Mutating a nanobody against a Glycomyces tail specific protease domain-containing protein

The target is a tail specific protease domain-containing protein from Glycomyces, or possibly one domain of it: MAETEDQLLGEFQRGPAIFTVFQTAKDPNVIRVDCRDNGGGPNPAATFLEGIGEPPYWHGAWNRDRWCPWIVAETRKVVKKPH

The starting nanobody, numbered sequentially along its chain, is: EVQLVESGGGLVQPGGSLRLSCAASGRTASRYSLAWFRQAPGQEREFVAGILRLSGYTLYADSVRGRFTNSRDNSKNTLYLQMNSLRAEDTAVYYCAATSSGVVRGLTDADGLDYWGQGTLVTVSS

Predicted structure:
Amino acid sequence: MAETEDQLLGEFQRGPAIFTVFQTAKDPNVIRVDCRDNGGGPNPAATFLEGIGEPPYWHGAWNRDRWCPWIVAETRKVVKKPH
Amino acid sequence: EVQLVESGGGLVQPGGSLRLSCAASGRTASRYSLAWFRQAPGQEREFVAGILRLSGYTLYADSVRGRFTNSRDNSKNTLYLQMNSLRAEDTAVYYCAATSSGVVRGLTDADGLDYWGQGTLVTVSS
Repeated sequence: MAETEDQLLGEFQRGPAIFTVFQTAKDPNVIRVDCRDNGGGPNPAATFLEGIGEPPYWHGAWNRDRWCPWIVAETRKVVKKPH
Repeated sequence: EVQLVESGGGLVQPGGSLRLSCAASGRTASRYSLAWFRQAPGQEREFVAGILRLSGYTLYADSVRGRFTNSRDNSKNTLYLQMNSLRAEDTAVYYCAATSSGVVRGLTDADGLDYWGQGTLVTVSS
């Protein structure tokens, strides 16, 4: 019960789009990135199924978005330890 | 750059309530995530509650969850902490603090905060 919620790790922004990074409660190796913008959300953008060192699964049209490498880099900054 | 001024501290009996305010000023005040920390004598500063700038998501230390409510009035750049069901162990100087980081650990770890207010004393005593 106490671990039924995904853990917010951080957030970042591209213009009106706000990306929110969670570590899932079910599997701590899984990192989910949601996106919310003026048109709605949050909706899934990326899911890192095998840790942040591996490419994520991209949801829907995100797999063609020119910002994909930047989203990966920003997500890794949010997840990385400061040391 | 941002300046933070806390107010609302005082003496209250156990079970009582207080509302703390943190006025954030400066041209870039809206660019910061804000947090409340507290420090009891002989202790390190401890995260109490926070609000992320972009999403508005709120965070609470386990010790205050369900008793304290953190909120932000963006029109006044003011952070509030409503403290209910106060206990003796809540006695501390309460600080408002700010960071531009979007990383939760940068908000919940005192080392991640860039700007600090002067503090306001809360004493919970029978």

All structures and effects here come from comparing computed predictions, and none is measured.

Is S55Y with V104L in the binder deleterious to binding? Yes, severely so in the prediction. In the starting design, our reference, S55 hydrogen bonds to target E11, while V104 rests against target L8 and L9 and pairs backbones with L9. The mutant cannot be placed reliably. Larger side chains may crowd these sites, but neither mutation can be singled out.

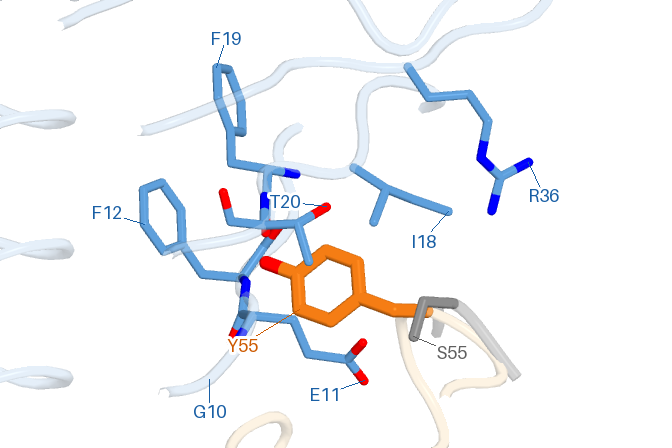
S55Y is overlaid on the reference pose near target E11, I18 and R36, with the old side chain gray, the new one orange and target residues blue. Throughout, dashed lines are the polar contacts of just the one model drawn; the text counts only contacts that most of the models share.

Gain, loss or no change from L52F with L54I? A large predicted loss. Binder L52 lies against target L8 and E11, and L54 against target E11, F12, Q13 and I18. No dependable pose emerges for the mutant. Both replacements are hydrophobic, which suggests that shape matters too.

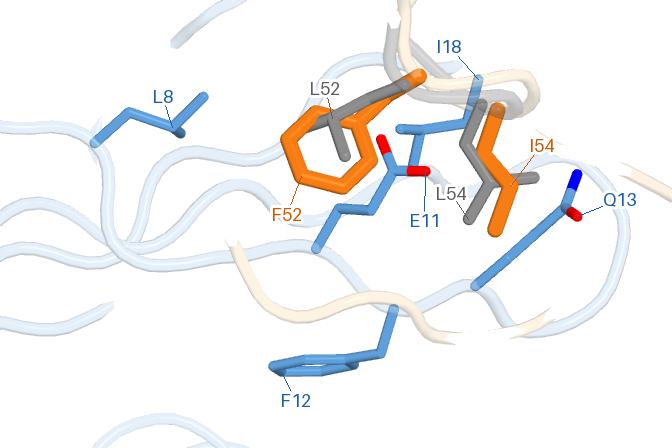
L52F and L54I are shown with target L8, E11, F12, Q13 and I18.

Can you tell me whether the S55K, G102L, R105I mutant binds less or more avidly than the reference? Far less avidly, by prediction. The mutations alter two hydrogen-bonding partners of target E11, S55 and G102, along with R105, which leans on target K81. The new pose is uncertain, but leucine may not fit where glycine brings the backbones together.

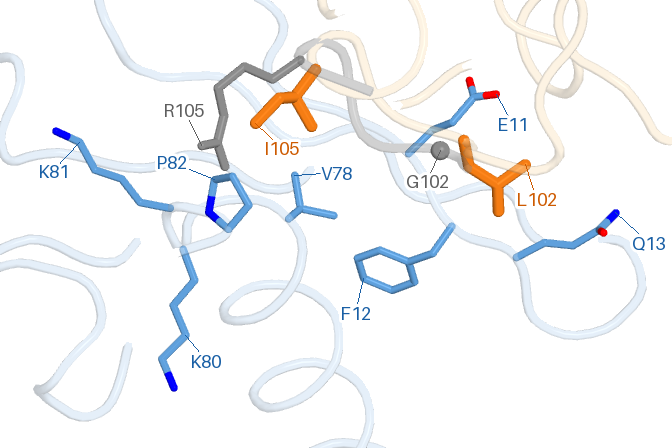
G102L and R105I are overlaid on the reference pose near target E11, F12 and K81.

How, does R53G with V103I change binding? It boosts predicted binding. R53 only grazes target E11 and Q13, whereas G53 makes a backbone hydrogen bond to E11. I103 meets target V78, as valine does. Glycine may let the loop settle closer, or isoleucine may fill space better. This mutant becomes the reference.

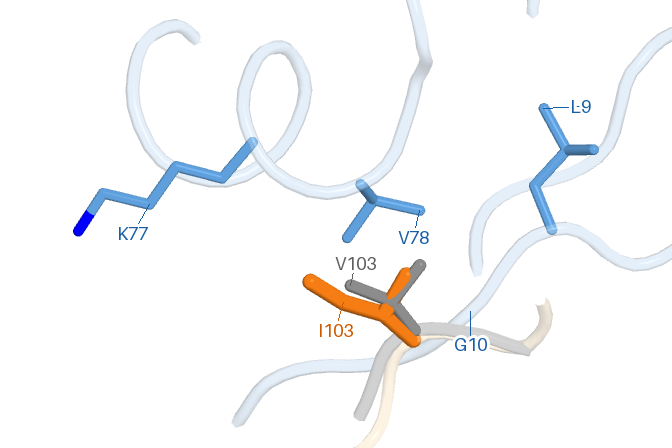
V103I is shown with target L9, G10, K77 and V78.

Is it true, as a colleague thinks, that the L54M, G102E, R105P mutant binds more poorly? Yes, it is predicted to bind far more poorly. In the reference, the L54 backbone bonds to target E11 and R36, G102 pairs with E11, and R105 only brushes target V78 to K80. The mutant has no trustworthy placement. Glutamate might repel target E11, and proline might distort the binder's CDR3 loop.

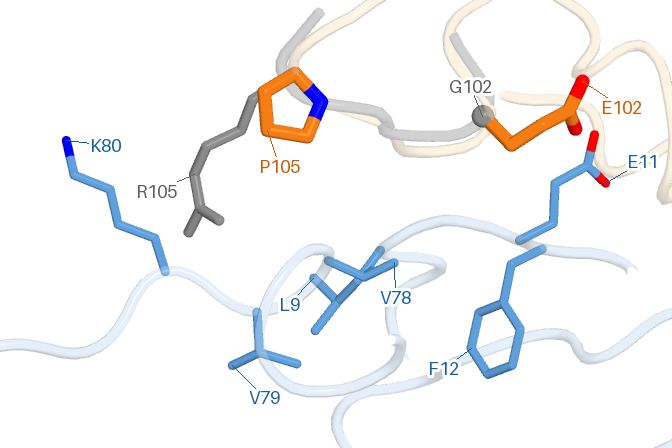
G102E and R105P are overlaid on the reference pose near target E11, V78 and K80.

Is L52A with L54A deleterious to binding? Yes, the computed penalty is large. L52 now covers target L8, G10 and E11, and L54 covers target E11 to Q13 and I18. With alanines there is no clear binding mode, plausibly because methyl groups cannot span this strand surface.

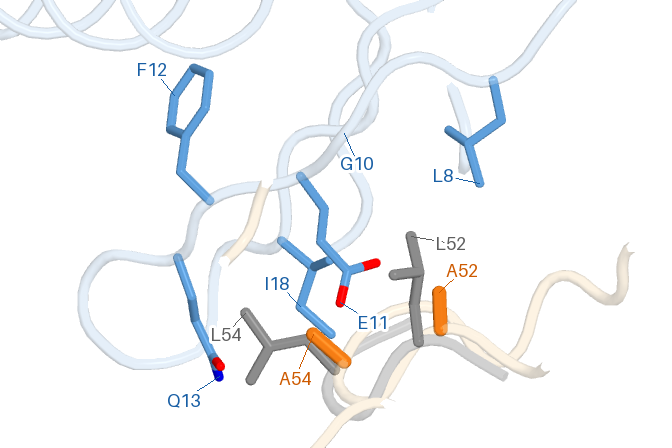
L52A and L54A are shown with target L8, G10, E11 and I18.

Gain, loss or no change from G53N, S55W and Y57S? A heavy loss is predicted. G53 and S55 both bond to target E11, and the Y57 ring lies on target L8, T20 and F22. The mutant's contacts are unresolved. Added bulk around E11 and removal of the ring are both plausible causes.

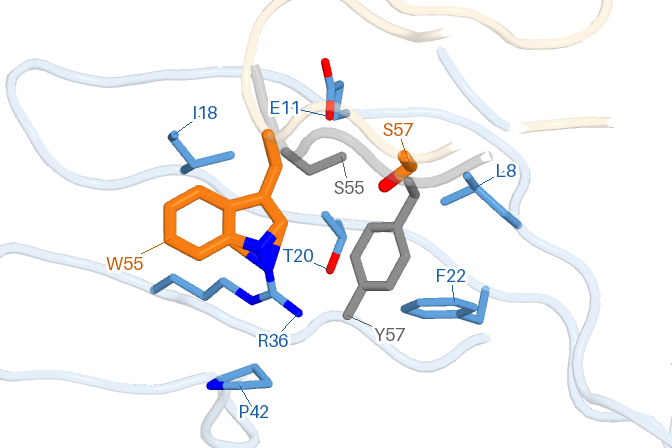
S55W and Y57S are shown with target L8, E11, T20 and F22.

Would you say the R31K, T58Y, R105W mutant binds less or more avidly? More avidly, as modelled. Binder positions 31 and 58 have no consistent target contact before or after. Where R105 merely skims the surface, W105 hydrogen bonds to the backbone of target V78 and rests on K80 and P82. Its broad ring and NH donor make tryptophan the likeliest contributor, though it is not tested alone. All three mutations enter the reference.

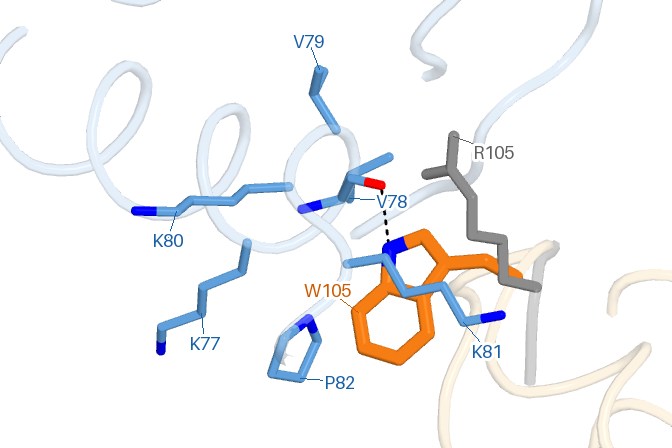
R105W is shown with target K77 through P82.

How does Y57I with W105S change binding? It erodes predicted binding. I57 keeps target L8 but no longer reaches T20 or F22, and S105 trades the tryptophan's contacts for a faint touch on target H83. Binder L52 also loses target G10, and binder L59 loses target L8. The smaller side chains seem to lack the reach of the rings.

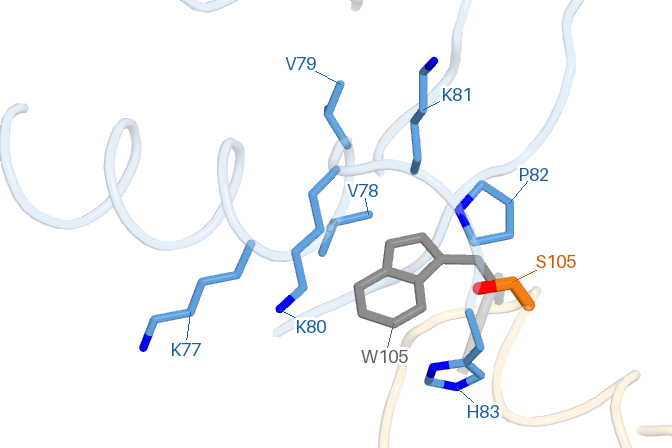
W105S is shown with target K77 through H83.

A colleague thinks the I103Y, V104L mutant binds more poorly; do you agree? The prediction does, by a wide margin. Y103 keeps the isoleucine's contacts with target K77 and V78. L104 still pairs with target L9 but loses L8, and binder W105 loses target K80. A new salt bridge from binder D109 to target K81 apparently cannot make up for the disturbed packing.

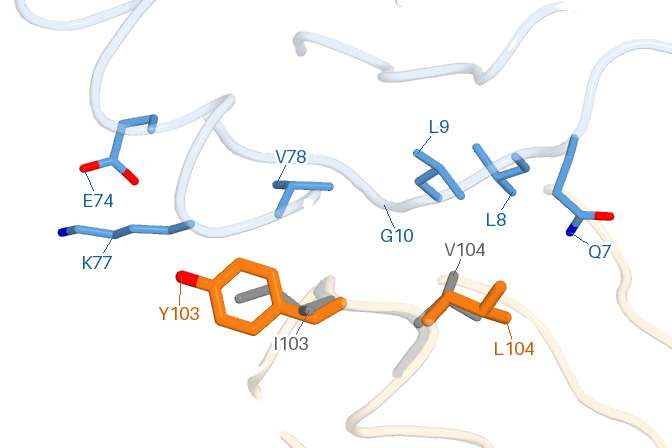
I103Y and V104L are shown with target L8, L9, K77 and V78.

Is L52F with Y57L deleterious to binding? Yes, strongly so in the computation. F52 touches the same residues as leucine, while L57 holds target L8 and F22 but loses T20. Binder L59 and V104 both lose target L8, and W105 loses its bond to target V78. A change in the CDR2 loop thus appears to unsettle CDR3 as well.

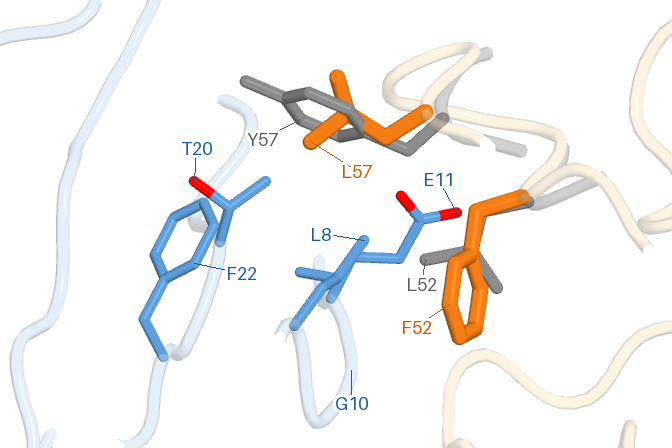
L52F and Y57L are shown with target L8, G10, E11, T20 and F22.

Gain, loss or no change from L59I with I103N? A predicted loss. Position 59 touches target L8 either way, but N103 keeps only target V78, giving up K77. The salt bridge from binder D109 to target K81 appears here too. A polar amide may suit this helix face less well than isoleucine, although I59 could share the blame.

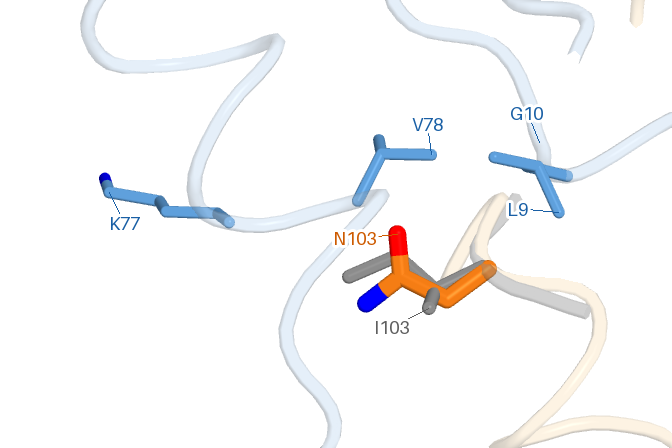
I103N is shown with target L9, G10, K77 and V78.

May I ask whether the L52W, V104Y mutant binds less or more avidly? It is expected to bind much less avidly. L52 and V104 both press on target L8, and no convincing complex is found once they are replaced. Large aromatic rings may hold the binder too far from the strand for the backbones to pair.

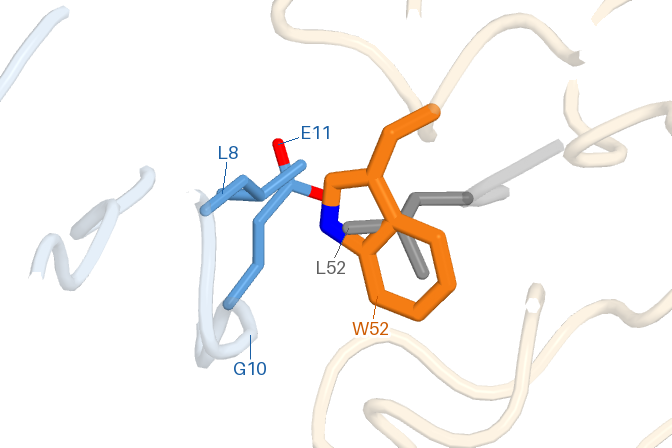
L52W is shown with target L8, G10 and E11.

Briefly, how do L52Y, L54Y and W105D change binding? They sharply erode predicted binding. The leucines cover the target strand from L8 to Q13, and W105 engages target V78, K80 and P82. The mutant's position is unsettled, so we can only infer that the tyrosines fit badly or that aspartate cannot replace the ring's packing.

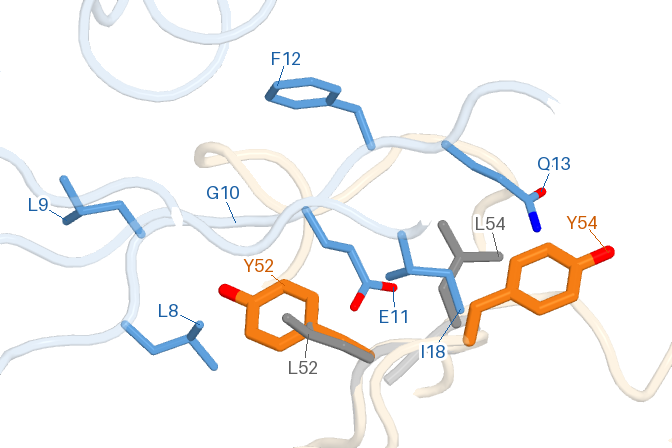
L52Y and L54Y are overlaid on the reference pose near target L8 through Q13 and I18.

Is it true, as a colleague suggests, that the S55N, Y57L mutant binds more poorly? Yes, far more poorly by prediction. S55 bonds to target E11 and Y57 spans target L8, T20 and F22, but the mutant yields no reliable pose. Asparagine, though polar, may miss the serine's geometry, and leucine offers less surface than tyrosine.

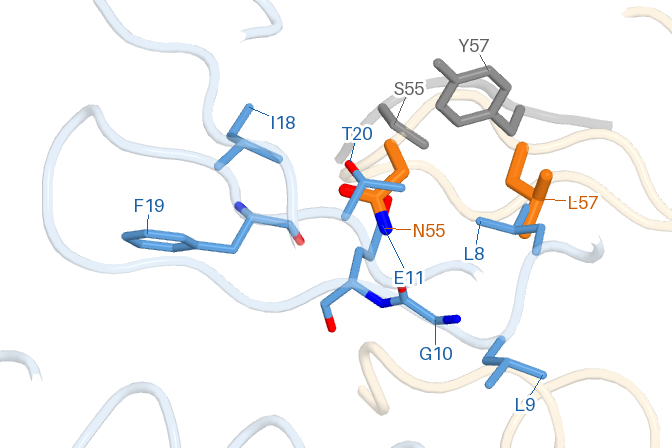
S55N and Y57L are overlaid on the reference pose near target L8, E11 and T20.

Is L59F with S100T deleterious to binding? No, it is predicted to be advantageous. F59 sits on target L8, as leucine does, while position 100 has no lasting contact in either form. Binder L54 loses target F12. The ring may cover L8 better, but the contacts do not explain the gain. Both mutations are kept.

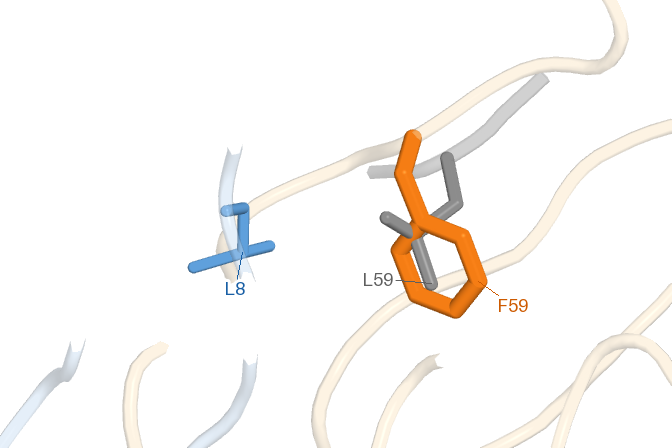
L59F is shown with target L8.

The best design overall carries R31K, R53G, T58Y, L59F, S100T, V103I and R105W. Its interface is modelled with confidence, and it is predicted to be far better than the start: EVQLVESGGGLVQPGGSLRLSCAASGRTASKYSLAWFRQAPGQEREFVAGILGLSGYYFYADSVRGRFTNSRDNSKNTLYLQMNSLRAEDTAVYYCAATTSGIVWGLTDADGLDYWGQGTLVTVSS

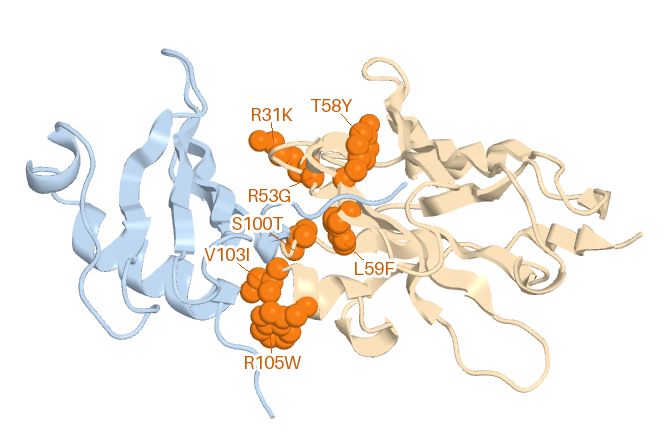
The final complex is shown with the target pale blue, the binder pale orange and side chains that differ from the start as orange spheres.

What, then, does this target want from a binder? The predictions favor close backbone contact along its strand, with binder G53, L54, S55 and G102 bonding to target E11, and V104 pairing with target L9. Around these bonds they favor leucines at binder 52 and 54, valine at 104, and aromatic rings at 57 and 59 over target L8. Near target V78, they favor isoleucine at binder 103 and a tryptophan at 105 that reaches target K80 to P82.

They disfavor larger residues at binder 52, 55, 102 and 104, replacing L54, and giving up the rings at 57 and 105. Because every mutant carries several mutations, each of these preferences is an inference from combinations.